# Side-chain requirements for a minibinder against a CheY-like protein

The site on the CheY-like chemotaxis protein from Salinibacter posed a problem of mixed chemistry: exposed hydrophobic side chains lay among charged and polar groups, spread over helices and an adjoining loop. All structures and binding outcomes described here were computed, not measured.

Target sequence: MSSENRPTVLFVDDNQEARFLLEKMLEGTCEVVSAGSAEEALEVLSKRFGGEPPDLFLLDIRLPGSRSGAELLHLLQDFGLAEEVPAVALTTYAGPGDREGLLEEGFDEYVSKPFSREELIGALRRALRPADACRAGLQ

Starting 80-residue binder: GKIEKFTIEADTYEELISKVDKKIKETENEQIKEYYELIREFLDLNKDDEEQRKYRPVEMYFKIDGKNVGIEVFISKKNN

Backbone model:
Amino acid sequence: MSSENRPTVLFVDDNQEARFLLEKMLEGTCEVVSAGSAEEALEVLSKRFGGEPPDLFLLDIRLPGSRSGAELLHLLQDFGLAEEVPAVALTTYAGPGDREGLLEEGFDEYVSKPFSREELIGALRRALRPADACRAGLQ
Amino acid sequence: GKIEKFTIEADTYEELISKVDKKIKETENEQIKEYYELIREFLDLNKDDEEQRKYRPVEMYFKIDGKNVGIEVFISKKNN
């Protein structure tokens, strides 16, 4: 498996441990670039991606400050950065109404916290475009 | 869901590291051992951040075999 062809994931979560843990869980599978806030996520998109979207957004719903993960997704859609990019929500809410609400917000998949590596990988496989999933070795 | 939580508390950063290293050596469950190793690596990356070392627990939460598990390590505030 070649690291040059791994899909890129922009992960947004304000918790340092969560960013570290997720990067370790996906090591060898995806290139993870993380941000601690909606503002940092926009800066990362500008600087590291050159204004091009990643292959997947992974957004914690509960972000501190002015914007939730859902509001960040809507902002990215407004900028034209998310229209063809799958989005996966990370959430502490896992009830049936919470899932439907996230899908209505535009998320393609969700993962409830806490999660296993297998649950994370499964959600990414379902959300990624087939070509990107293949490059990650997820088929 | 209930979280099964493992806690390591120490009086100093050096003692905290020693206790985490001991848990890594003693833990038989490979998944839990790996998470202690991740915590150990995280602590090392932040070893020079005095405020983080003194006042903020390091917590990781994950799921093993369908069970919610947490590991929390911190330095006692009474000694800081």

Initially, binder helix 2 laid Y35, L38, E41, F42 and L45 against the target helix spanning Q16 to M25, while K63 on binder strand 2 engaged the target loop at P114 to S116. Each variant was built on and compared with the template, the best design up to that point. All mutations were in the binder.

## M60→K

Predicted affinity after M60→K was greatly reduced. M60, on strand 2, had rested against target F20, and the variant could not be placed reliably. A charge was probably costly beside this hydrophobic patch.

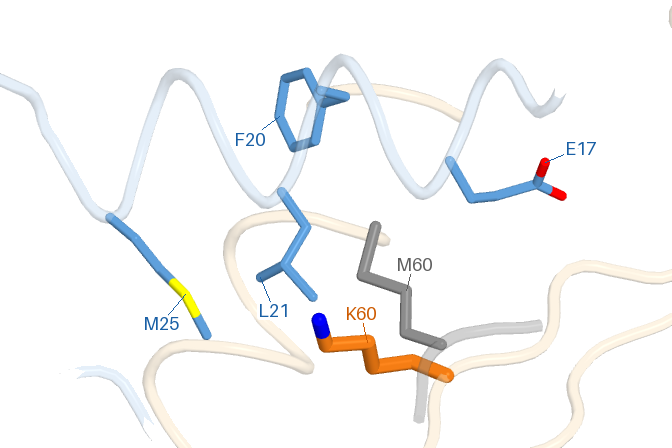
M60→K overlaid on the template pose, with the old side chain gray, the new one orange and target E17, F20, L21 and M25 blue. Only one of the repeated predictions is pictured each time, with dashes for its possible hydrogen bonds; only those that persist from model to model count as bonds in the text.

## E41→D + F42→W + R56→E + E59→D

These mutations appeared to impair modelled binding severely, leaving no credible complex. Binder E41 and R56 had formed salt bridges with target K24 and E17, respectively, F42 had covered target Q16, E17 and F20, and the E59 backbone had hydrogen-bonded to target E17. Charge reversal, shortened reach or added bulk could each have contributed.

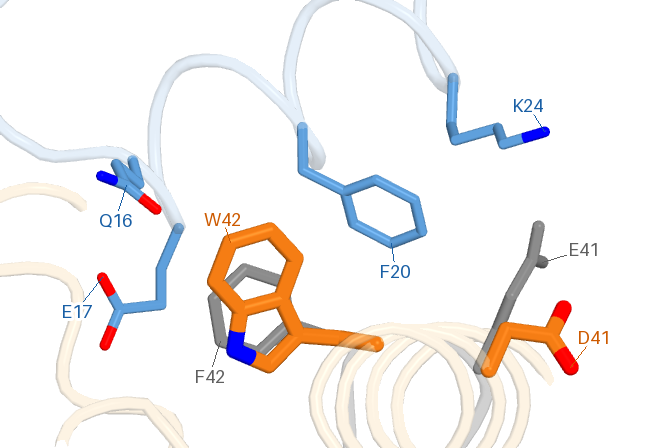
F42→W and E41→D with target Q16, E17, F20 and K24.

## F42→M

It would seem that F42→M left predicted affinity far lower. Methionine still met target Q16, E17 and F20, so the contacts did not explain the loss. A rigid aromatic ring may have fitted that surface better than a flexible chain.

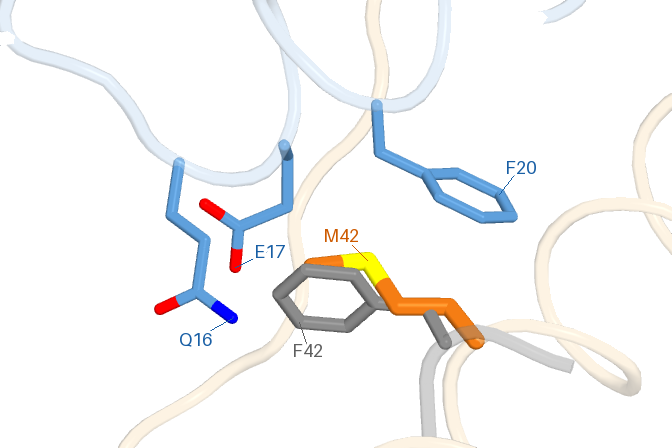
F42→M beside target Q16, E17 and F20.

## L38→I

In variant L38→I, predicted binding was enhanced. This helix 2 residue retained target F20 and K24 and added L21, while binder M60 moved from target F20 to L21. Branching nearer the backbone apparently suited the hydrophobic patch, and the variant became the template.

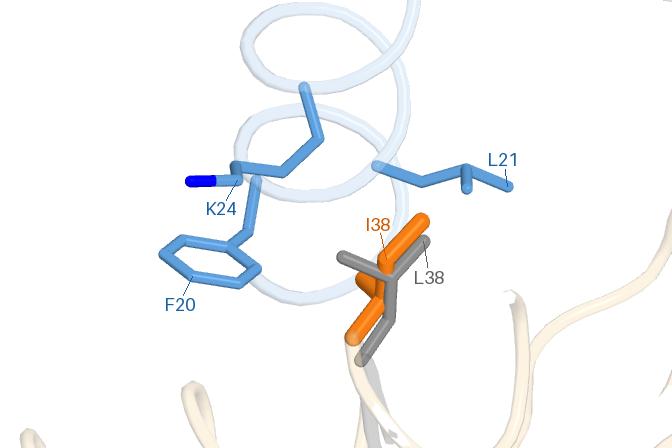
L38→I beside target F20, L21 and K24.

## I17→L + K54→N

In predicted binding, I17→L + K54→N made the binder superior to the template. Neither position, in helices 1 and 3, touched the target consistently before or after. Two hydrogen bonds seen at the start reappeared, from binder Q52 to target Q16 and from the binder E59 backbone to target E17, suggesting an indirect effect. Both mutations were carried forward.

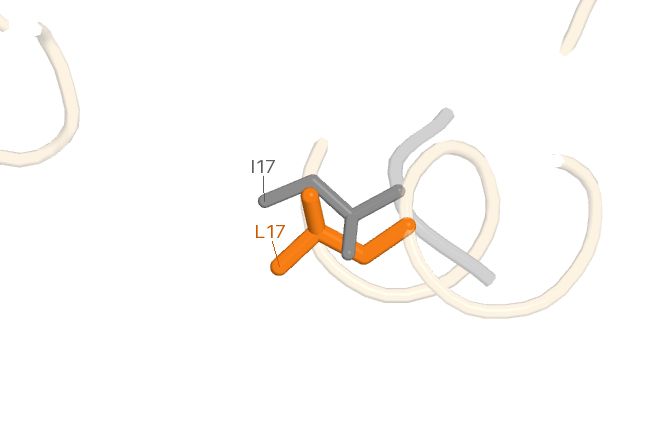
I17→L, with no target residue near enough to draw.

## Y35→D + I38→W + V58→H + K63→V

Computed affinity after these mutations fell sharply, and no dependable pose emerged. Binder Y35 and I38 had covered the hydrophobic patch, V58 had met target E17, and K63 had held the target loop and paired with target E119. Plausible causes included an acid facing nonpolar residues, crowding by tryptophan and removal of the lysine charge.

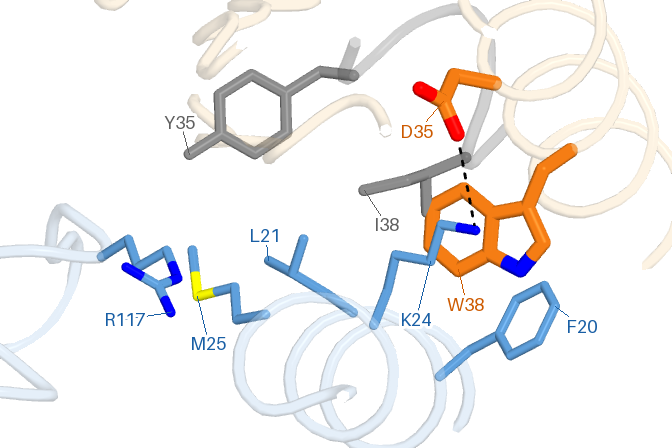
I38→W and Y35→D with target F20, L21, K24, M25 and R117.

## P57→R + Y61→I

This pair appeared to weaken predicted binding greatly. Binder I61 sat against target P114, which tyrosine had only grazed, but the hydrogen bonds from binder Q52 and E59 were lost. Position 57 remained at the fringe of target E17, although replacing its proline may have loosened the loop before strand 2.

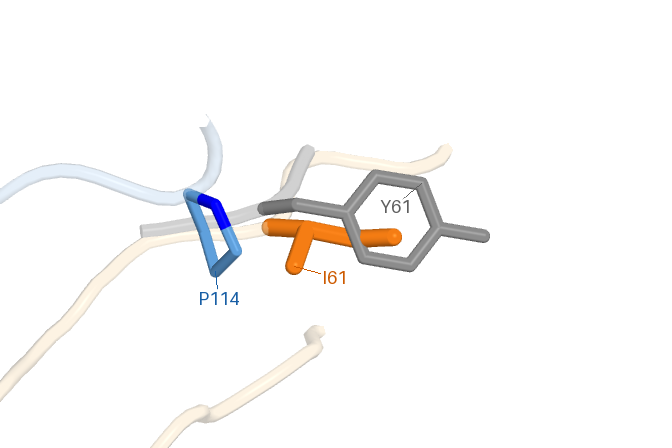
Y61→I beside target P114.

## S18→K + Q52→Y + V69→Y + K78→L

These mutations seemingly left predicted affinity higher. On helix 3, Q52 had hydrogen-bonded to target Q16, whereas Y52 both hydrogen-bonded to and lay against target E17, and binder N46 took up the bond to Q16. The other mutated positions made no lasting target contact. Fuller engagement of this polar edge may have helped, although no mutation was tested alone. All four entered the template.

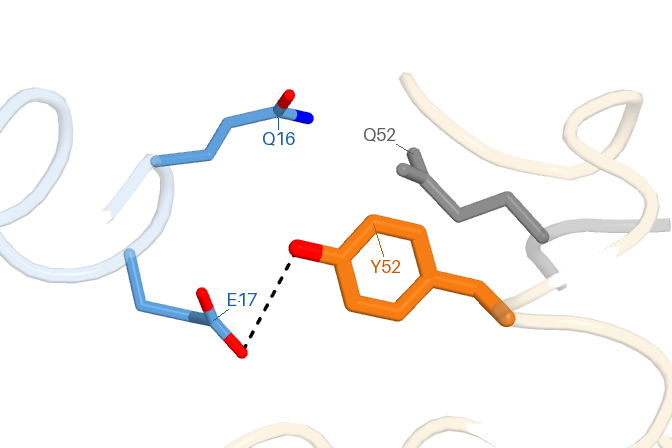
Q52→Y beside target Q16 and E17.

## I38→L + V58→I + M60→A + Y69→V

In this variant, predicted binding was greatly diminished, and the binding mode was unresolved. Binder I38 and M60 had both contacted target L21, whereas V58 had only brushed target E17 and Y69 had no stable contact. Poorer coverage of L21 was a possible cause.

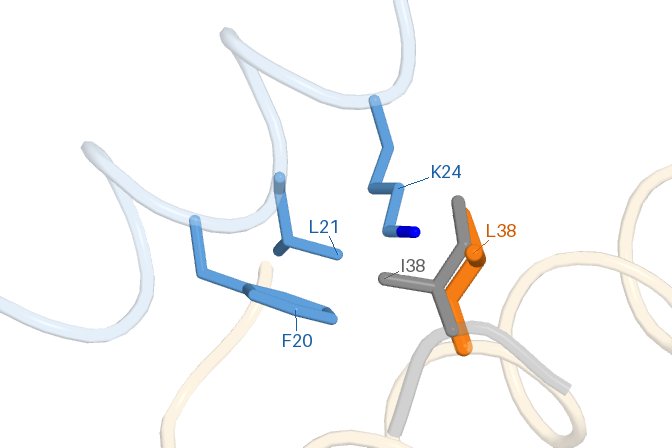
I38→L beside target F20, L21 and K24.

## F42→S + L45→F + Y52→E + K63→M

For computed binding, this combination made the binder far inferior to the template. Binder S42 hydrogen-bonded to target Q16 and E17, and F45 reached target Q16 as well as F20. However, E52 disengaged from target E17, perhaps through repulsion, and M63 lost both the backbone hydrogen bond to target F115 and the salt bridge to target E119. The new contacts evidently did not compensate.

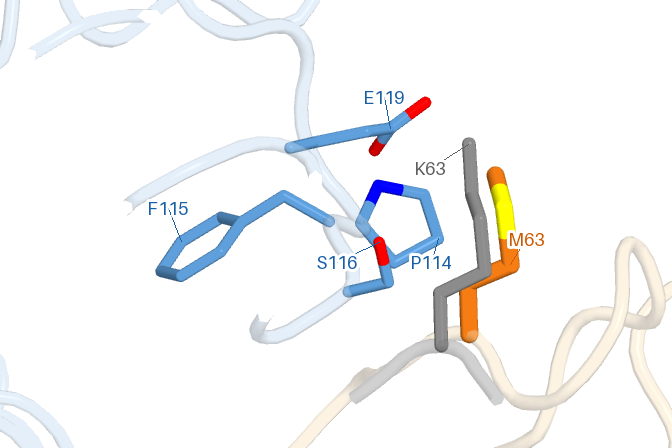
K63→M with target P114, F115, S116 and E119.

## F42→D + L45→W

Expected affinity after F42→D + L45→W was much reduced. Both positions still contacted target F20, but D42 gave up the ring's packing against target Q16 and E17 and brought a negative charge near E17. Repulsion probably contributed, though the effect of tryptophan could not be separated.

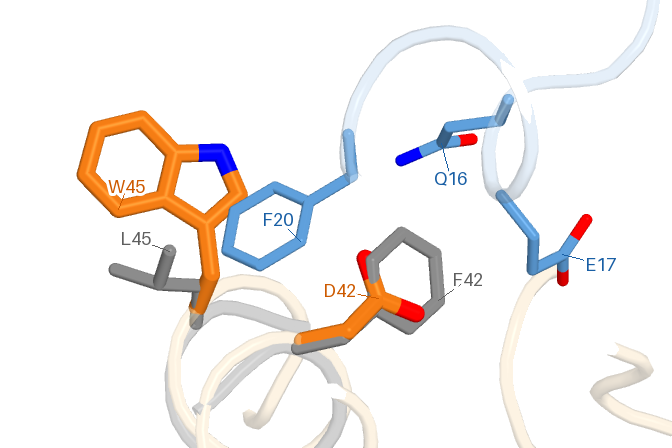
F42→D and L45→W with target Q16, E17 and F20.

## I38→Y + F42→A + Y61→N + K63→G

This set appeared to impair computed binding heavily. Binder Y38 gained a hydrogen bond to target R117 but left target F20, A42 retained only F20, and position 61 remained peripheral. G63 kept the backbone bond to target F115 but lost the lysine's packing and salt bridge, suggesting that backbone pairing could not offset the combined side-chain losses.

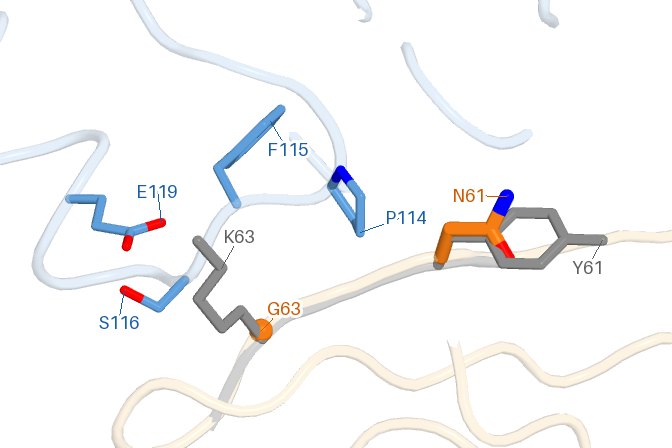
K63→G and Y61→N with target P114, F115, S116 and E119.

## Y35→I + E59→I + M60→E + K63→M

It would seem that these changes left modelled affinity far lower, with no trustworthy pose. Binder Y35 had covered target L21 and M25, while E59 had been marginal. Placing an acid where M60 had met target E17 and L21 was plausibly unfavorable, as was removing the charged partner of target E119.

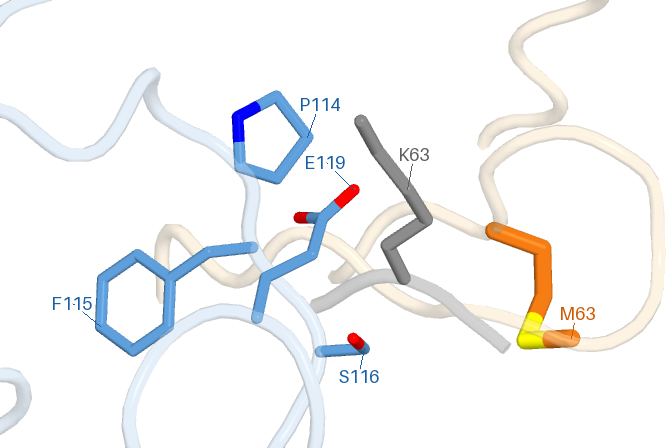
K63→M overlaid on the template pose, with target P114, F115, S116 and E119.

## F62→V

In variant F62→V, predicted binding was diminished. This strand 2 residue had only skimmed target P114 and F115, and valine added equally faint contacts with target L21 and M25. These contacts explained little, but the ring may have supported the strand.

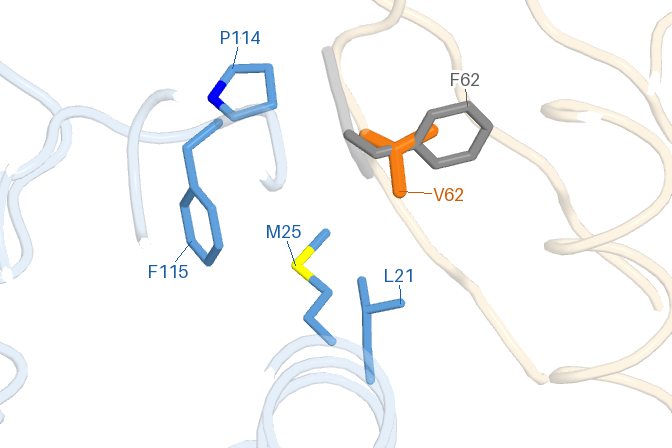
F62→V with target L21, M25, P114 and F115.

## I38→L + M60→A + F74→K + K77→P

In modelled binding, these mutations made the binder inferior to the template. L38 kept the same target partners as isoleucine, but A60 lost target E17 and scarcely reached target L21, probably leaving that surface underpacked. Binder positions 74 and 77 stayed outside the interface, though effects on the fold remained possible.

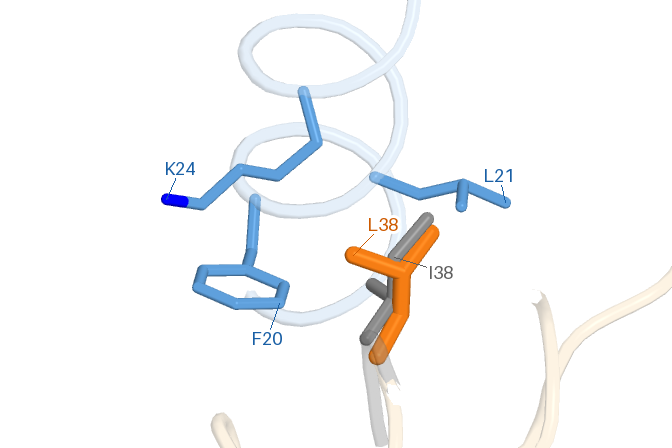
I38→L with target F20, L21 and K24.

## E34→L + F62→G

Predicted affinity after E34→L + F62→G dropped steeply. Leucine removed the salt bridge from helix 2 to target R117. Position 62 stayed peripheral, but binder K63 ceased to pack against target P114, consistent with glycine loosening the strand.

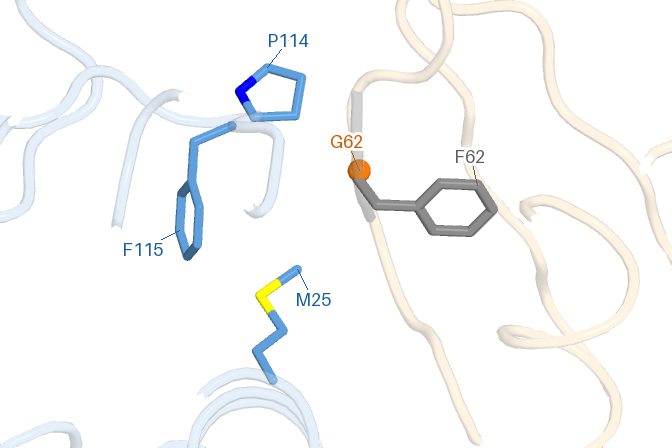
F62→G with target M25, P114 and F115.

## E34→Q + V58→A + E59→R + N68→E

These mutations appeared to have little effect on predicted binding, and the template was retained. Salt bridges from binder E34 to target R117 and from binder R56 to target E17 disappeared. A58 settled against target E17, R59 made only glancing contacts, and position 68 stayed on target P114. The two bridges were presumably dispensable or compensated here.

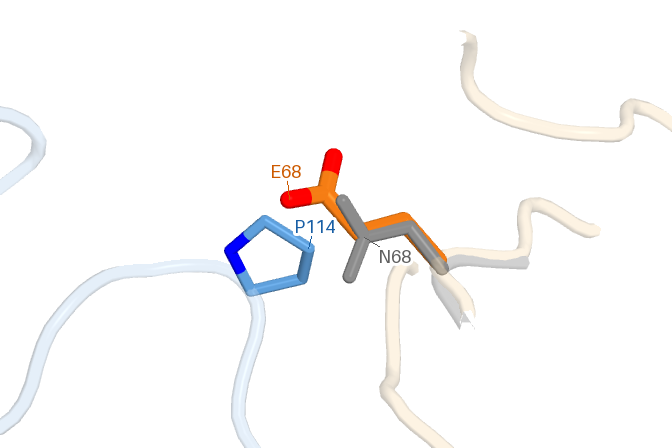
N68→E beside target P114.

## E34→D + R56→T + V58→Y + K63→T

This combination seemingly left computed affinity much lower, and no convincing complex formed. Binder E34, R56 and K63 had paired with target R117, E17 and E119, respectively. Because loss of the first two bridges had just been tolerated, the likelier causes were removal of K63 or the bulk of Y58 near target E17.

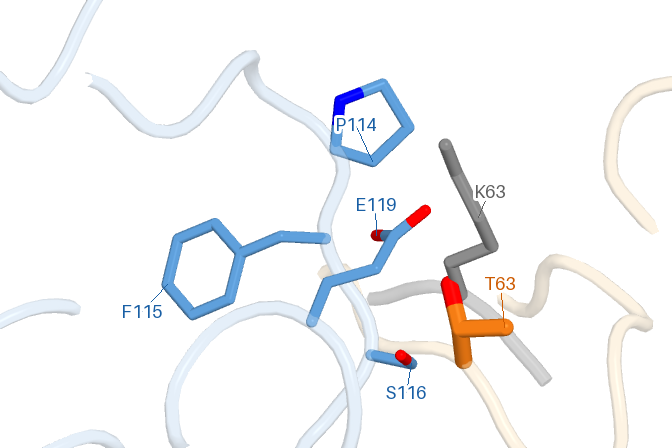
K63→T with target P114, F115, S116 and E119.

## E34→D + M60→I + K63→Y + N68→L

In this variant, predicted binding was strongly diminished. Binder D34 lost target R117, I60 kept target L21 but not E17, and L68 remained on target P114. Y63 lay along the target loop without the F115 hydrogen bond or E119 salt bridge, suggesting that packing alone was a poor substitute.

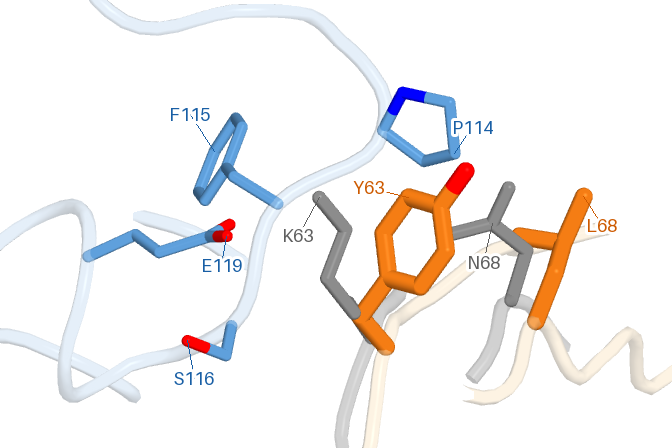
K63→Y and N68→L with target P114, F115, S116 and E119.

## The final design and the target's preferences

The best design carried I17→L + S18→K + L38→I + Q52→Y + K54→N + V69→Y + K78→L, and its predicted binding was far better than that of the starting binder.

Final sequence: GKIEKFTIEADTYEELLKKVDKKIKETENEQIKEYYEIIREFLDLNKDDEEYRNYRPVEMYFKIDGKNYGIEVFISKLNN

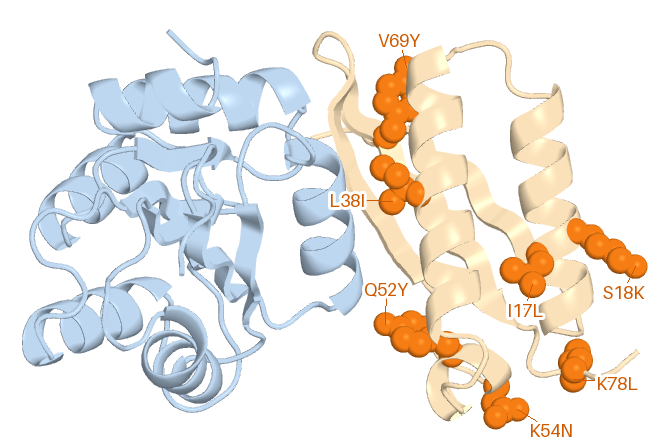
The final complex, with the target pale blue, the binder pale orange and side chains that differ from the start as orange spheres.

The predictions favored hydrophobic coverage of target F20, L21 and M25 by binder Y35, I38, F42, L45 and M60. Single mutations supported isoleucine over leucine at 38, phenylalanine over methionine at 42, methionine over lysine at 60, and phenylalanine over valine at 62, despite that residue's scant contact.

Around this core, the favored design offered hydrogen bonds from N46 and Y52 to target Q16 and E17, and a lysine at 63 that combined loop packing, a backbone bond to target F115 and a salt bridge to target E119. Every variant lacking K63 was predicted to bind far worse, although each carried other mutations. The salt bridges from binder E34 and R56 seemed less important. The predictions argued against charged or very small residues at binder positions 42 and 60, acids facing target E17, and replacement of the lysine at 63.